The target is an aminopeptidase P family N-terminal domain-containing protein from a Mesorhizobium species, and the sequence used here may be one domain of it: MNEPTNSGMDFPVEEYRTRLQRTQEEMAKHDLPVLLLHQPENIQYLTGLDSGAGFFSYHAVAVPSHGDPVLILRDVEIPAAHVTSWVRSHTSYA
The binder is a nanobody, numbered sequentially along its chain, and it starts from this sequence: QVQLQESGGGLVQAGGSLRLSCAASGSTSGIVMYGWYRQAPGKQRELVAVIVGETIDYADSVKGRFTISRDNAKNTVYLQMDSLRPEDTAVYYCNAEVMGRGLNSYWGQGTQVTVSS

Predicted complex (target, then binder):
Amino acid sequence: MNEPTNSGMDFPVEEYRTRLQRTQEEMAKHDLPVLLLHQPENIQYLTGLDSGAGFFSYHAVAVPSHGDPVLILRDVEIPAAHVTSWVRSHTSYA
Amino acid sequence: QVQLQESGGGLVQAGGSLRLSCAASGSTSGIVMYGWYRQAPGKQRELVAVIVGETIDYADSVKGRFTISRDNAKNTVYLQMDSLRPEDTAVYYCNAEVMGRGLNSYWGQGTQVTVSS
């Protein structure tokens, strides 16, 4: 299966996966079993998520010690998140 | 404004099983992540298991023996602990992360698990 072409992503998925791997390696050095990201620039760095619509909604990302990050956003924001972000795991809040 | 109440701890012989429960009450609709942590005497608190969305992660020391799960209808998260060892002896704490104006952490008071040889 071909990698998704950029429909709104700034970098190929491989770049984001490299960033994730480095982050998880750093987490291990500091005994961080899960990392919660709140700042838009850190979220975008790891996930590509563009928080342009986030002015009225809070976004967060959970980074587990292994595997893919989890987007934490409202259900209605998920289709827009998929335009810029490679991450497909999510949970939502009211 | 989330309260967490753990239950199910106790004394068990090595090789046995226990199931911990953590009932969440209050403003629970904002809970986005549950975790179980443990702290043995003289040791730092460590993550045991976490569930966020469909993603589950475990500490290496418990993989294959412990299972986290949840029942959203009851606002309850569980930790099934099988093949228990004396080194699993600890106070086990439930954690919830609640989204509001940012993420806020809530913790239960803990439940003691003691595994005798």

The site on the target is mostly a set of strands. Val34, Leu36, Ala60, Ala62, Pro64, Val70, Ile72 and Leu73 give it a largely greasy surface, while Arg74, His90, Thr91, Ser92 and Tyr93 add more polar or aromatic character. Loops contribute Asp31, Pro33, His38, Tyr58, Ser65 and His66. So a binder meets hydrophobic ground with polar patches at its margins.

In the starting design, all three binder loops take part. From CDR1, Val32 packs against the target's Ile72, and Met33 against Val34 and Leu36. From CDR2, Val52 covers Ala62 and Val70, Thr55 rests on Pro64, and Asp57 hydrogen-bonds to Ser65 and its backbone. From CDR3, Met99 sits among Tyr58, His59, Ala60 and Tyr93, Leu103 touches Leu36 and His38, Glu97 touches Leu36, and Arg101 lies against Tyr58. The framework residue Leu47 packs on Pro33.

All structures and all effects on binding described here are computed predictions; nothing has been measured. Each mutant is compared with the reference, meaning the best predicted design so far, and replaces it only if it is predicted to bind better.

The first mutant carries one substitution in CDR2, aspartate 57 to glutamate. It is a better predicted binder than the starting design and becomes the reference. Asp57 already hydrogen-bonds to the target's Ser65 and its backbone. Glu57 keeps both bonds, adds one to the backbone of His66, and packs against Pro33, Pro64 and Ser65. The charge is unchanged, so a likely reason is the longer side chain, which can reach more of this loop.

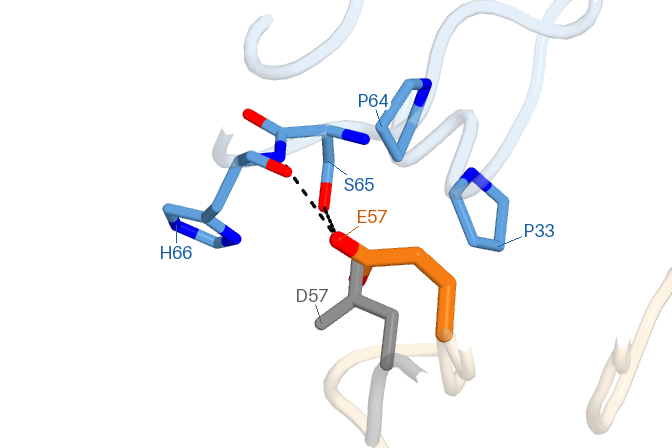
Aspartate 57 to glutamate, with the old side chain in gray, the new one in orange and the target's Pro33, Pro64, Ser65 and His66 in blue. Throughout, dashed lines are the polar contacts of just the one model drawn; only those that persist from model to model count as bonds in the text.

The next mutant changes methionine 99 to leucine, in CDR3. It is a poorer predicted binder, and the reference stays. The contacts at the site itself don't explain this: Leu99 packs on the same four target residues as Met99 did, namely Tyr58, His59, Ala60 and Tyr93. The differences lie elsewhere. Val52 no longer packs on Val70, and Glu57 loses its bond to the backbone of His66, while Leu103 regains contact with Leu36.

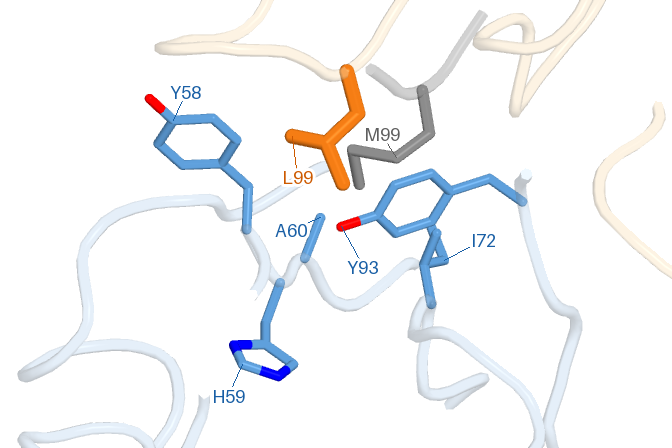
Methionine 99 to leucine, with the target's Tyr58, His59, Ala60, Ile72 and Tyr93.

Three CDR2 substitutions come together in the following mutant: valine 50 to alanine, glycine 53 to tyrosine, and glutamate 57 to aspartate. The result is a large predicted loss, and the reference is kept. In the reference, Val50 packs on the target's Val34, Gly53 lies just within reach of Thr91, and Glu57 makes its contacts around Pro33, Pro64, Ser65 and His66. The model finds no reliable placement for the mutant, so its new contacts can't be read. Tyrosine is far larger than glycine and may not fit against the target, but the three changes can't be separated.

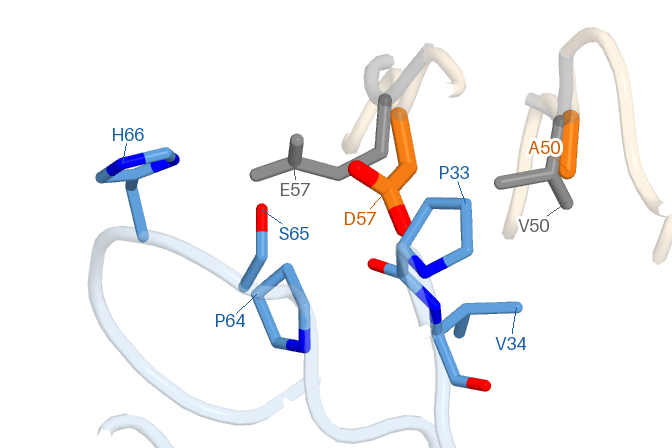
Valine 50 to alanine and glutamate 57 to aspartate, laid onto the earlier design's pose, with the target's Pro33, Val34, Pro64, Ser65 and His66.

Another triple mutant takes valine 52 to methionine and glutamate 57 to serine in CDR2, and arginine 101 to valine in CDR3. This one is a better predicted binder and becomes the reference. Met52 now packs on the target's Val34 and Pro64, where Val52 had covered Ala62 and Val70. Ser57 gives up the charge and the bond to the backbone of His66, yet it still bonds to Ser65 and its backbone, and adds a bond to the backbone of Pro33. Val101 makes no lasting contact, whereas Arg101 had packed on Tyr58. The backbones of Val32 and Gly53 each gain a hydrogen bond to Thr91, and Met99 reaches Ile72. Methionine's long, greasy side chain suits a hydrophobic strand, though the gain belongs to the set and not to any one change.

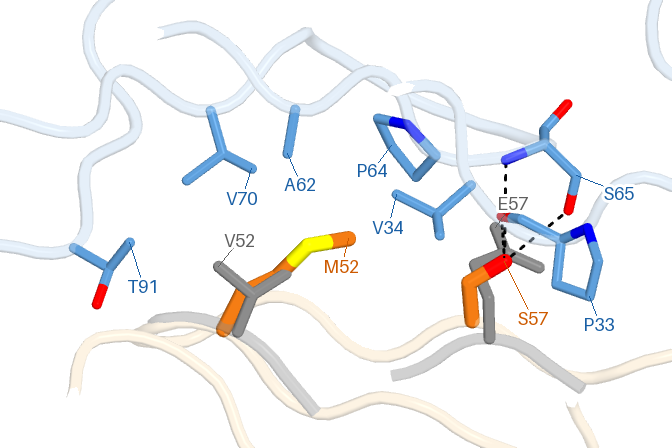
Valine 52 to methionine and glutamate 57 to serine, with the target's Pro33, Val34, Ala62, Pro64, Ser65, Val70 and Thr91.

Two CDR3 positions change next: methionine 99 to leucine and valine 101 to arginine. The pair gives a predicted gain, and the double mutant is the new reference. Leu99 packs on the target's Tyr58, Ile72 and Leu73, exchanging Met99's contact with Tyr93 for one with Leu73. Arg101 comes only marginally close to Tyr58. In CDR1, Val32 now packs on Thr91 and Ser92 but leaves Tyr93. The same leucine was predicted to be harmful in an earlier background, so its effect seems to depend on its surroundings; the pair doesn't show which change matters more.

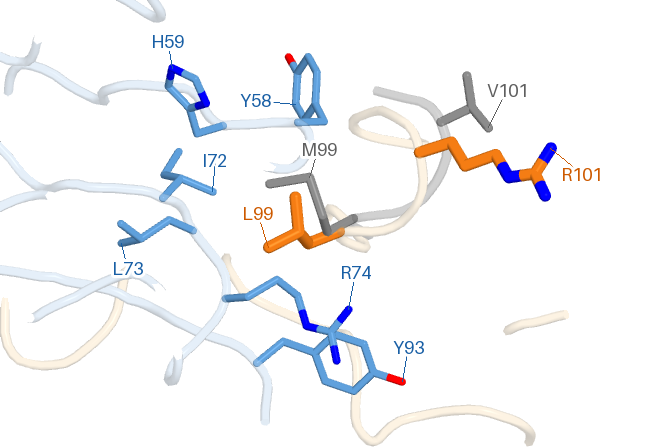
Methionine 99 to leucine and valine 101 to arginine, with the target's Tyr58, His59, Ile72, Leu73, Arg74 and Tyr93.

Now valine 32 goes to serine in CDR1 and valine 50 to phenylalanine in CDR2. This double mutant is a far poorer predicted binder, so the reference doesn't move. Val32 had packed on the target's Ile72, Thr91 and Ser92, with a backbone hydrogen bond to Thr91, while Val50 lay near Val34 without much contact. No trustworthy pose emerges for the mutant. Serine is small and polar, and so a weak match for Ile72, but the phenylalanine may be as much to blame.

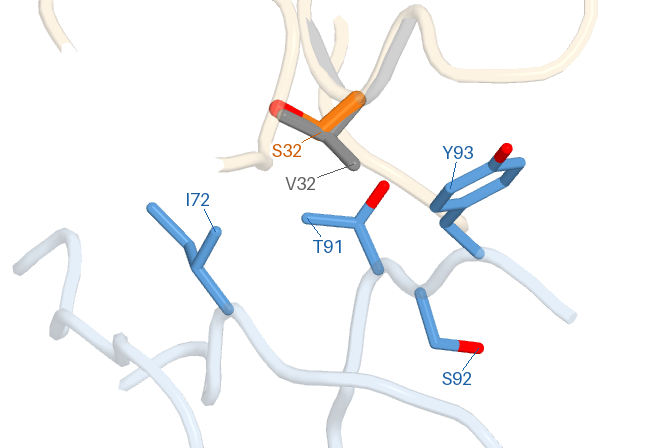
Valine 32 to serine, laid onto the earlier design's pose, with the target's Ile72, Thr91, Ser92 and Tyr93.

The next mutant touches all three loops: glycine 30 to tryptophan, serine 57 to arginine, and leucine 103 to proline. Its predicted loss is large, and the reference remains. Gly30 only grazes the target's Tyr93. Ser57 bonds to Ser65 and to the backbones of Pro33 and Ser65 and packs on Pro64, while Leu103 packs on Tyr58 and Ile72. The predicted pose is too uncertain to show what replaces these contacts. Swapping a small serine for a large, charged arginine could plausibly disturb the contacts around Ser65, but nothing here isolates it.

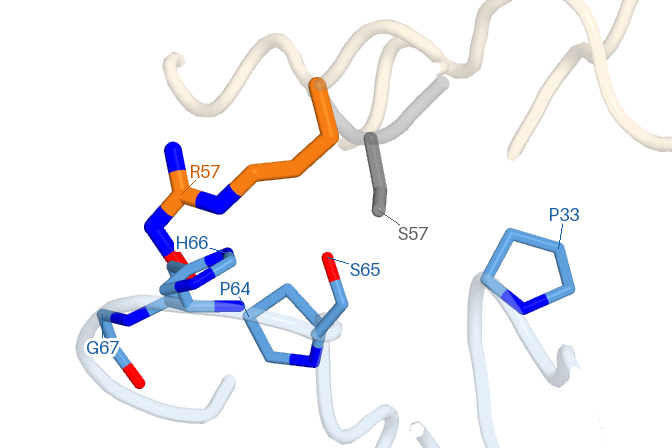
Serine 57 to arginine, with the target's Pro33, Pro64, Ser65, His66 and Gly67.

Glycine 30 to asparagine, alanine 59 to serine and leucine 103 to asparagine make up another triple mutant. Again the predicted binding is far poorer, and the reference holds. Gly30 and Ala59 are both peripheral, the first near the target's Tyr93 and the second near Asp31 and Pro33. Leu103 is the one with firm contacts, on Tyr58 and Ile72. The model can't place the mutant with confidence. A polar asparagine is a poor partner for Ile72, which may contribute to the loss.

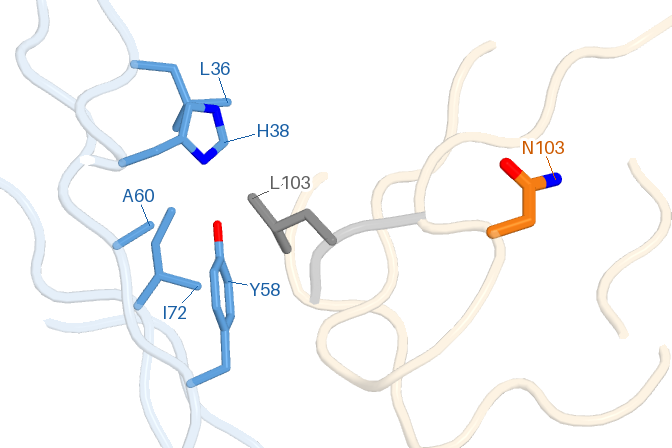
Leucine 103 to asparagine, laid onto the earlier design's pose, with the target's Leu36, His38, Tyr58, Ala60 and Ile72.

Next come valine 32 to leucine, glycine 102 to alanine and leucine 103 to serine. This mutant, too, is a far poorer predicted binder, and it is set aside. Val32 and Leu103 both pack on the target's Ile72 in the reference, and Gly102 sits at the edge of Tyr58. With no dependable pose, the mutant's contacts stay unknown. Serine 103 offers less greasy surface than leucine, a possible cause, but the three changes can't be told apart.

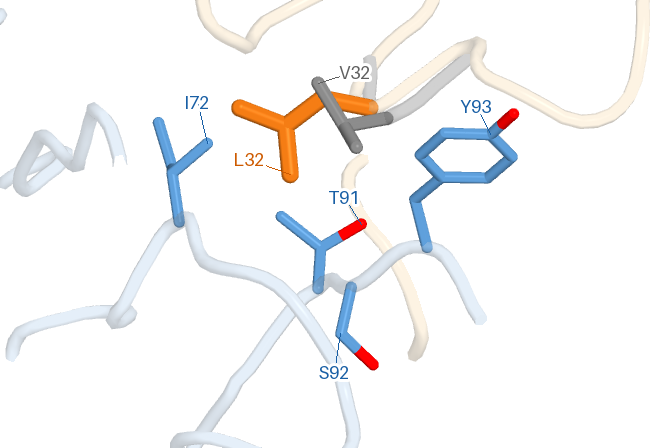
Valine 32 to leucine, laid onto the earlier design's pose, with the target's Ile72, Thr91, Ser92 and Tyr93.

A single substitution follows, leucine 103 to phenylalanine. It brings a large predicted loss, and the reference stays in place. This time the interface can be read. Phe103 packs on the target's Leu36, Ala60 and Ile72, while Leu103 had packed on Tyr58 and Ile72. Around it, Val32 leaves Thr91 and Ser92 for Tyr93, and Leu99 trades Leu73 for Tyr93. The new residue isn't short of contacts, so their number doesn't explain the result. Perhaps the bulkier ring unsettles its neighbors.

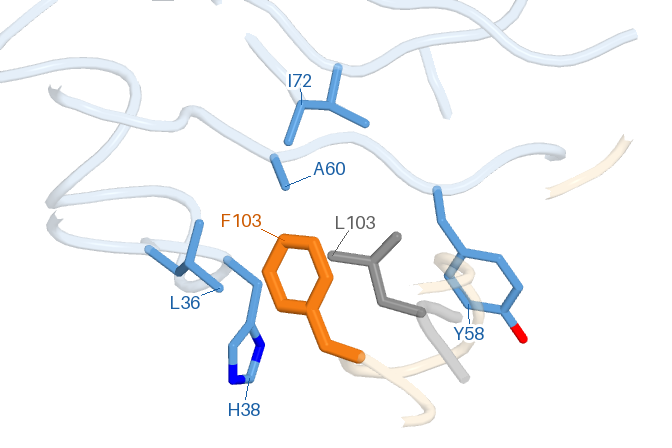
Leucine 103 to phenylalanine, with the target's Leu36, His38, Tyr58, Ala60 and Ile72.

The same phenylalanine returns in company: arginine 101 to tyrosine, glycine 102 to serine, and leucine 103 to phenylalanine. The triple mutant is predicted to bind far less well than the reference, which is retained. Tyr101 and Ser102 stay at the fringe of the target's Tyr58, just as Arg101 and Gly102 did. Phe103 packs on Leu36, His38, Tyr58 and Ile72, and Leu99 picks up Tyr93, but Ser57 loses its bond to the backbone of Ser65. Since phenylalanine 103 alone was already predicted to be costly, it may account for much of this loss; the other two changes remain untested on their own.

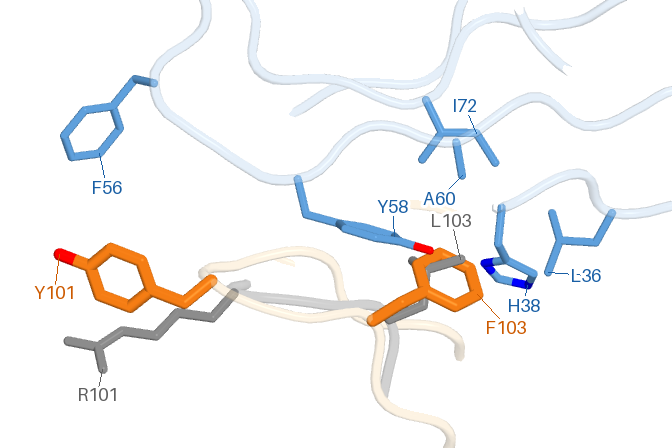
Arginine 101 to tyrosine and leucine 103 to phenylalanine, with the target's Leu36, His38, Phe56, Tyr58, Ala60 and Ile72.

In CDR1, glycine 30 to arginine is paired with valine 32 to isoleucine. The outcome is a far poorer predicted binder, and the reference is unchanged. Gly30 hardly meets the target's Tyr93, whereas Val32 packs on Ile72, Thr91 and Ser92 and bonds to Thr91 through its backbone. The mutant's pose is unreliable. Isoleucine is only slightly larger than valine, and arginine adds both bulk and charge, so the second is the easier suspect, though the pair can't settle it.

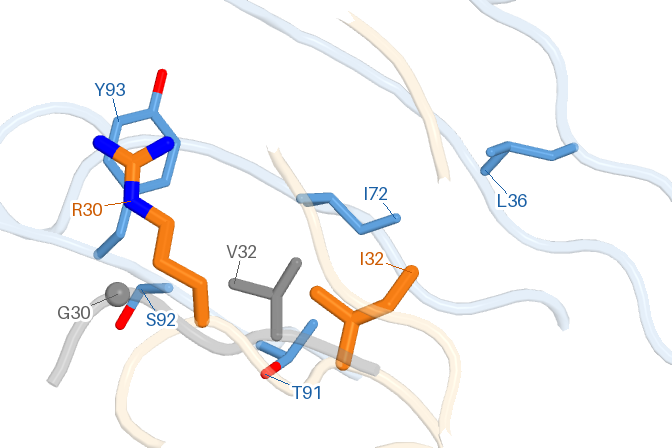
Glycine 30 to arginine and valine 32 to isoleucine, with the target's Leu36, Ile72, Thr91, Ser92 and Tyr93.

Glycine 53 to asparagine, serine 57 to phenylalanine and leucine 103 to histidine are tried together. The predicted loss is large, and the reference carries on. Gly53 contributes a backbone hydrogen bond to the target's Thr91, Ser57 its bonds around Pro33 and Ser65, and Leu103 its packing on Tyr58 and Ile72. No clear binding arrangement is predicted for the mutant. Phenylalanine can't form the side-chain hydrogen bonds that Ser57 makes, which is one plausible cost among three.

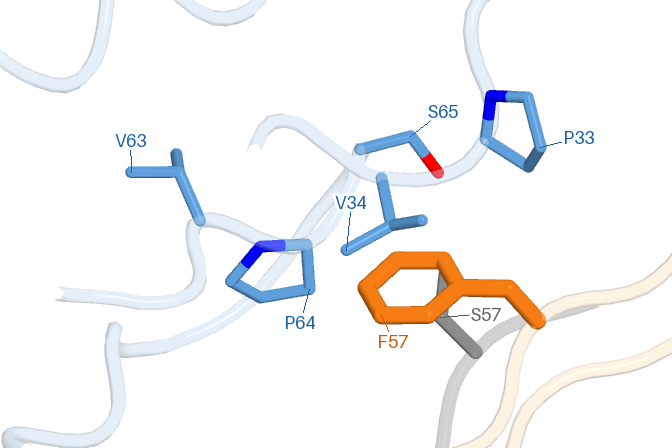
Serine 57 to phenylalanine, with the target's Pro33, Val34, Val63, Pro64 and Ser65.

Valine 32 to leucine appears again, now with leucine 103 to tyrosine. Predicted binding is far poorer, and the reference stands. Both original residues pack on the target's Ile72, so the mutant alters two supports at once, and the model offers no firm pose to inspect. Tyrosine is larger and more polar than leucine, which may fit badly here, but leucine 32 can't be cleared either.

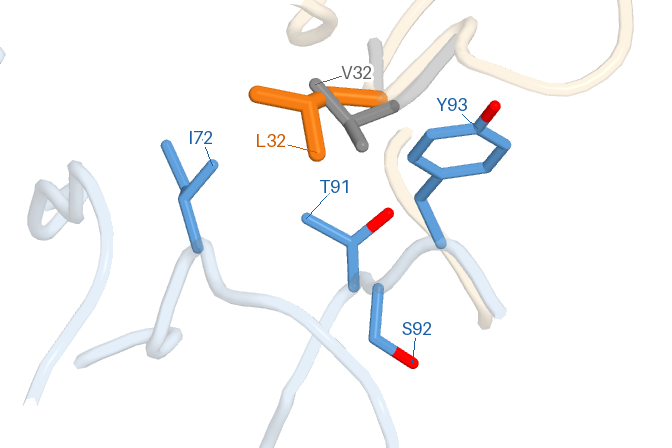
Valine 32 to leucine, laid onto the earlier design's pose, with the target's Ile72, Thr91, Ser92 and Tyr93.

Valine 32 to histidine is tested alone. It is a far poorer predicted binder, leaving the reference as it was. Because nothing else changes, the predicted loss belongs to this position. Val32 packs on the target's Ile72, Thr91 and Ser92, and its backbone bonds to Thr91; where His32 would settle is unclear. Histidine is both larger and more polar than valine, a likely mismatch with Ile72.

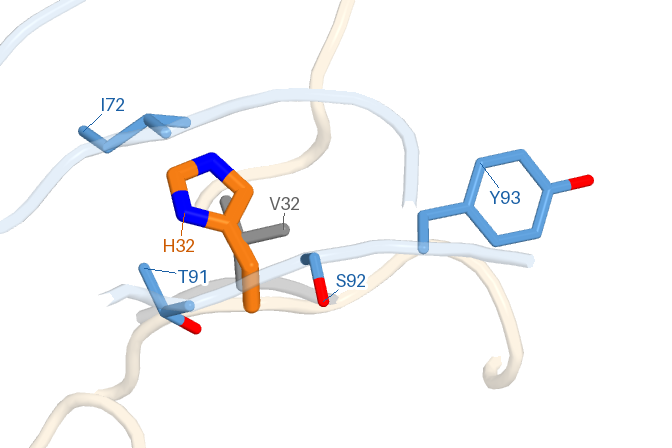
Valine 32 to histidine, laid onto the earlier design's pose, with the target's Ile72, Thr91, Ser92 and Tyr93.

Two CDR2 substitutions, methionine 52 to lysine and serine 57 to aspartate, form the next mutant. It shows a large predicted loss and doesn't replace the reference. Met52 packs on the target's Val34, Ala62 and Pro64, and Ser57 hydrogen-bonds to Ser65 and to the backbones of Pro33 and Ser65. The mutant has no confident placement. Lysine puts a positive charge where the target is greasy, a plausible penalty, although the aspartate may share in it.

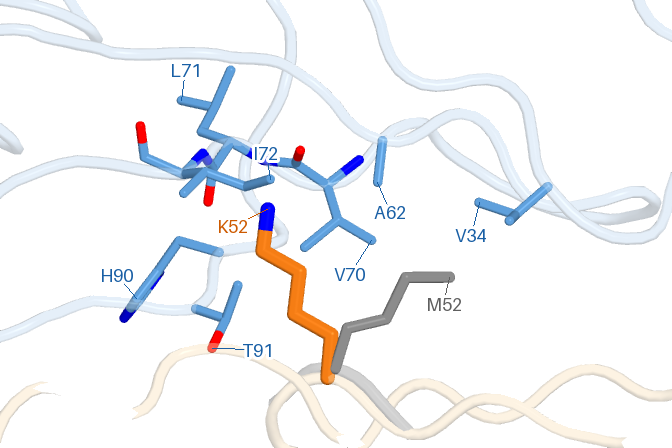
Methionine 52 to lysine, laid onto the earlier design's pose, with the target's Val34, Ala62, Val70, Leu71, Ile72, His90 and Thr91.

The best predicted design is therefore the reference that gained leucine 99 and arginine 101. It differs from the start at three positions, Met52, Ser57 and Leu99, with arginine 101 restored. It is a far better predicted binder than the starting design, and its modelled interface is moderately confident: QVQLQESGGGLVQAGGSLRLSCAASGSTSGIVMYGWYRQAPGKQRELVAVIMGETISYADSVKGRFTISRDNAKNTVYLQMDSLRPEDTAVYYCNAEVLGRGLNSYWGQGTQVTVSS

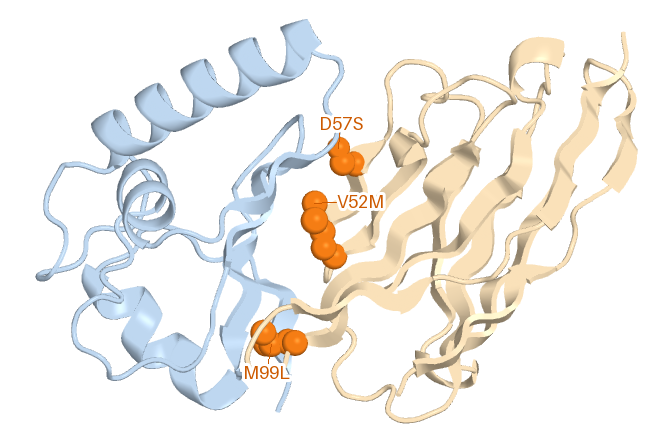
The whole final complex, with the target in pale blue, the binder in pale orange and the side chains that differ from the start as orange spheres.

What does this target want from a binder? The predictions favor a hydrophobic core with hydrogen bonds at its edge. At position 32, they favor valine, against Ile72, Thr91 and Ser92. Histidine alone is predicted to be very costly, and serine, leucine and isoleucine appear only in losing combinations. At 103, leucine is favored against Tyr58 and Ile72. Phenylalanine alone brings a large predicted loss despite ample contacts, and the mutants with proline, asparagine, serine, histidine or tyrosine there all fare badly too, though never with that change alone.

At 52, a long, uncharged, greasy side chain such as methionine suits Val34, Ala62 and Pro64, while lysine is best avoided; both were tested only in company. At 57, the predictions favor a side chain that can hydrogen-bond around Ser65. Glutamate improves on aspartate in the starting design, and serine belongs to the best one, whereas arginine, phenylalanine and a return to aspartate occur only in losing sets. At 99, a hydrophobic residue fits beside Tyr58 and Ile72, but whether leucine beats methionine seems to depend on the background.

Gly53 gives a backbone hydrogen bond to Thr91, and both mutants that replace it are predicted to lose badly, so keeping glycine is the cautious choice. The same holds for Gly30, near Tyr93, again only from combinations. Met33, Leu47 and Thr55, never varied, supply further packing on Leu36, on Pro33 and Val34, and on Pro64 and Val70. Lys63 hydrogen-bonds to His66. One blemish remains: the binder's Asp60 sits close to the target's Asp31, a pairing of like charges, even though its backbone hydrogen-bonds there. No mutant tests whether relieving it would help.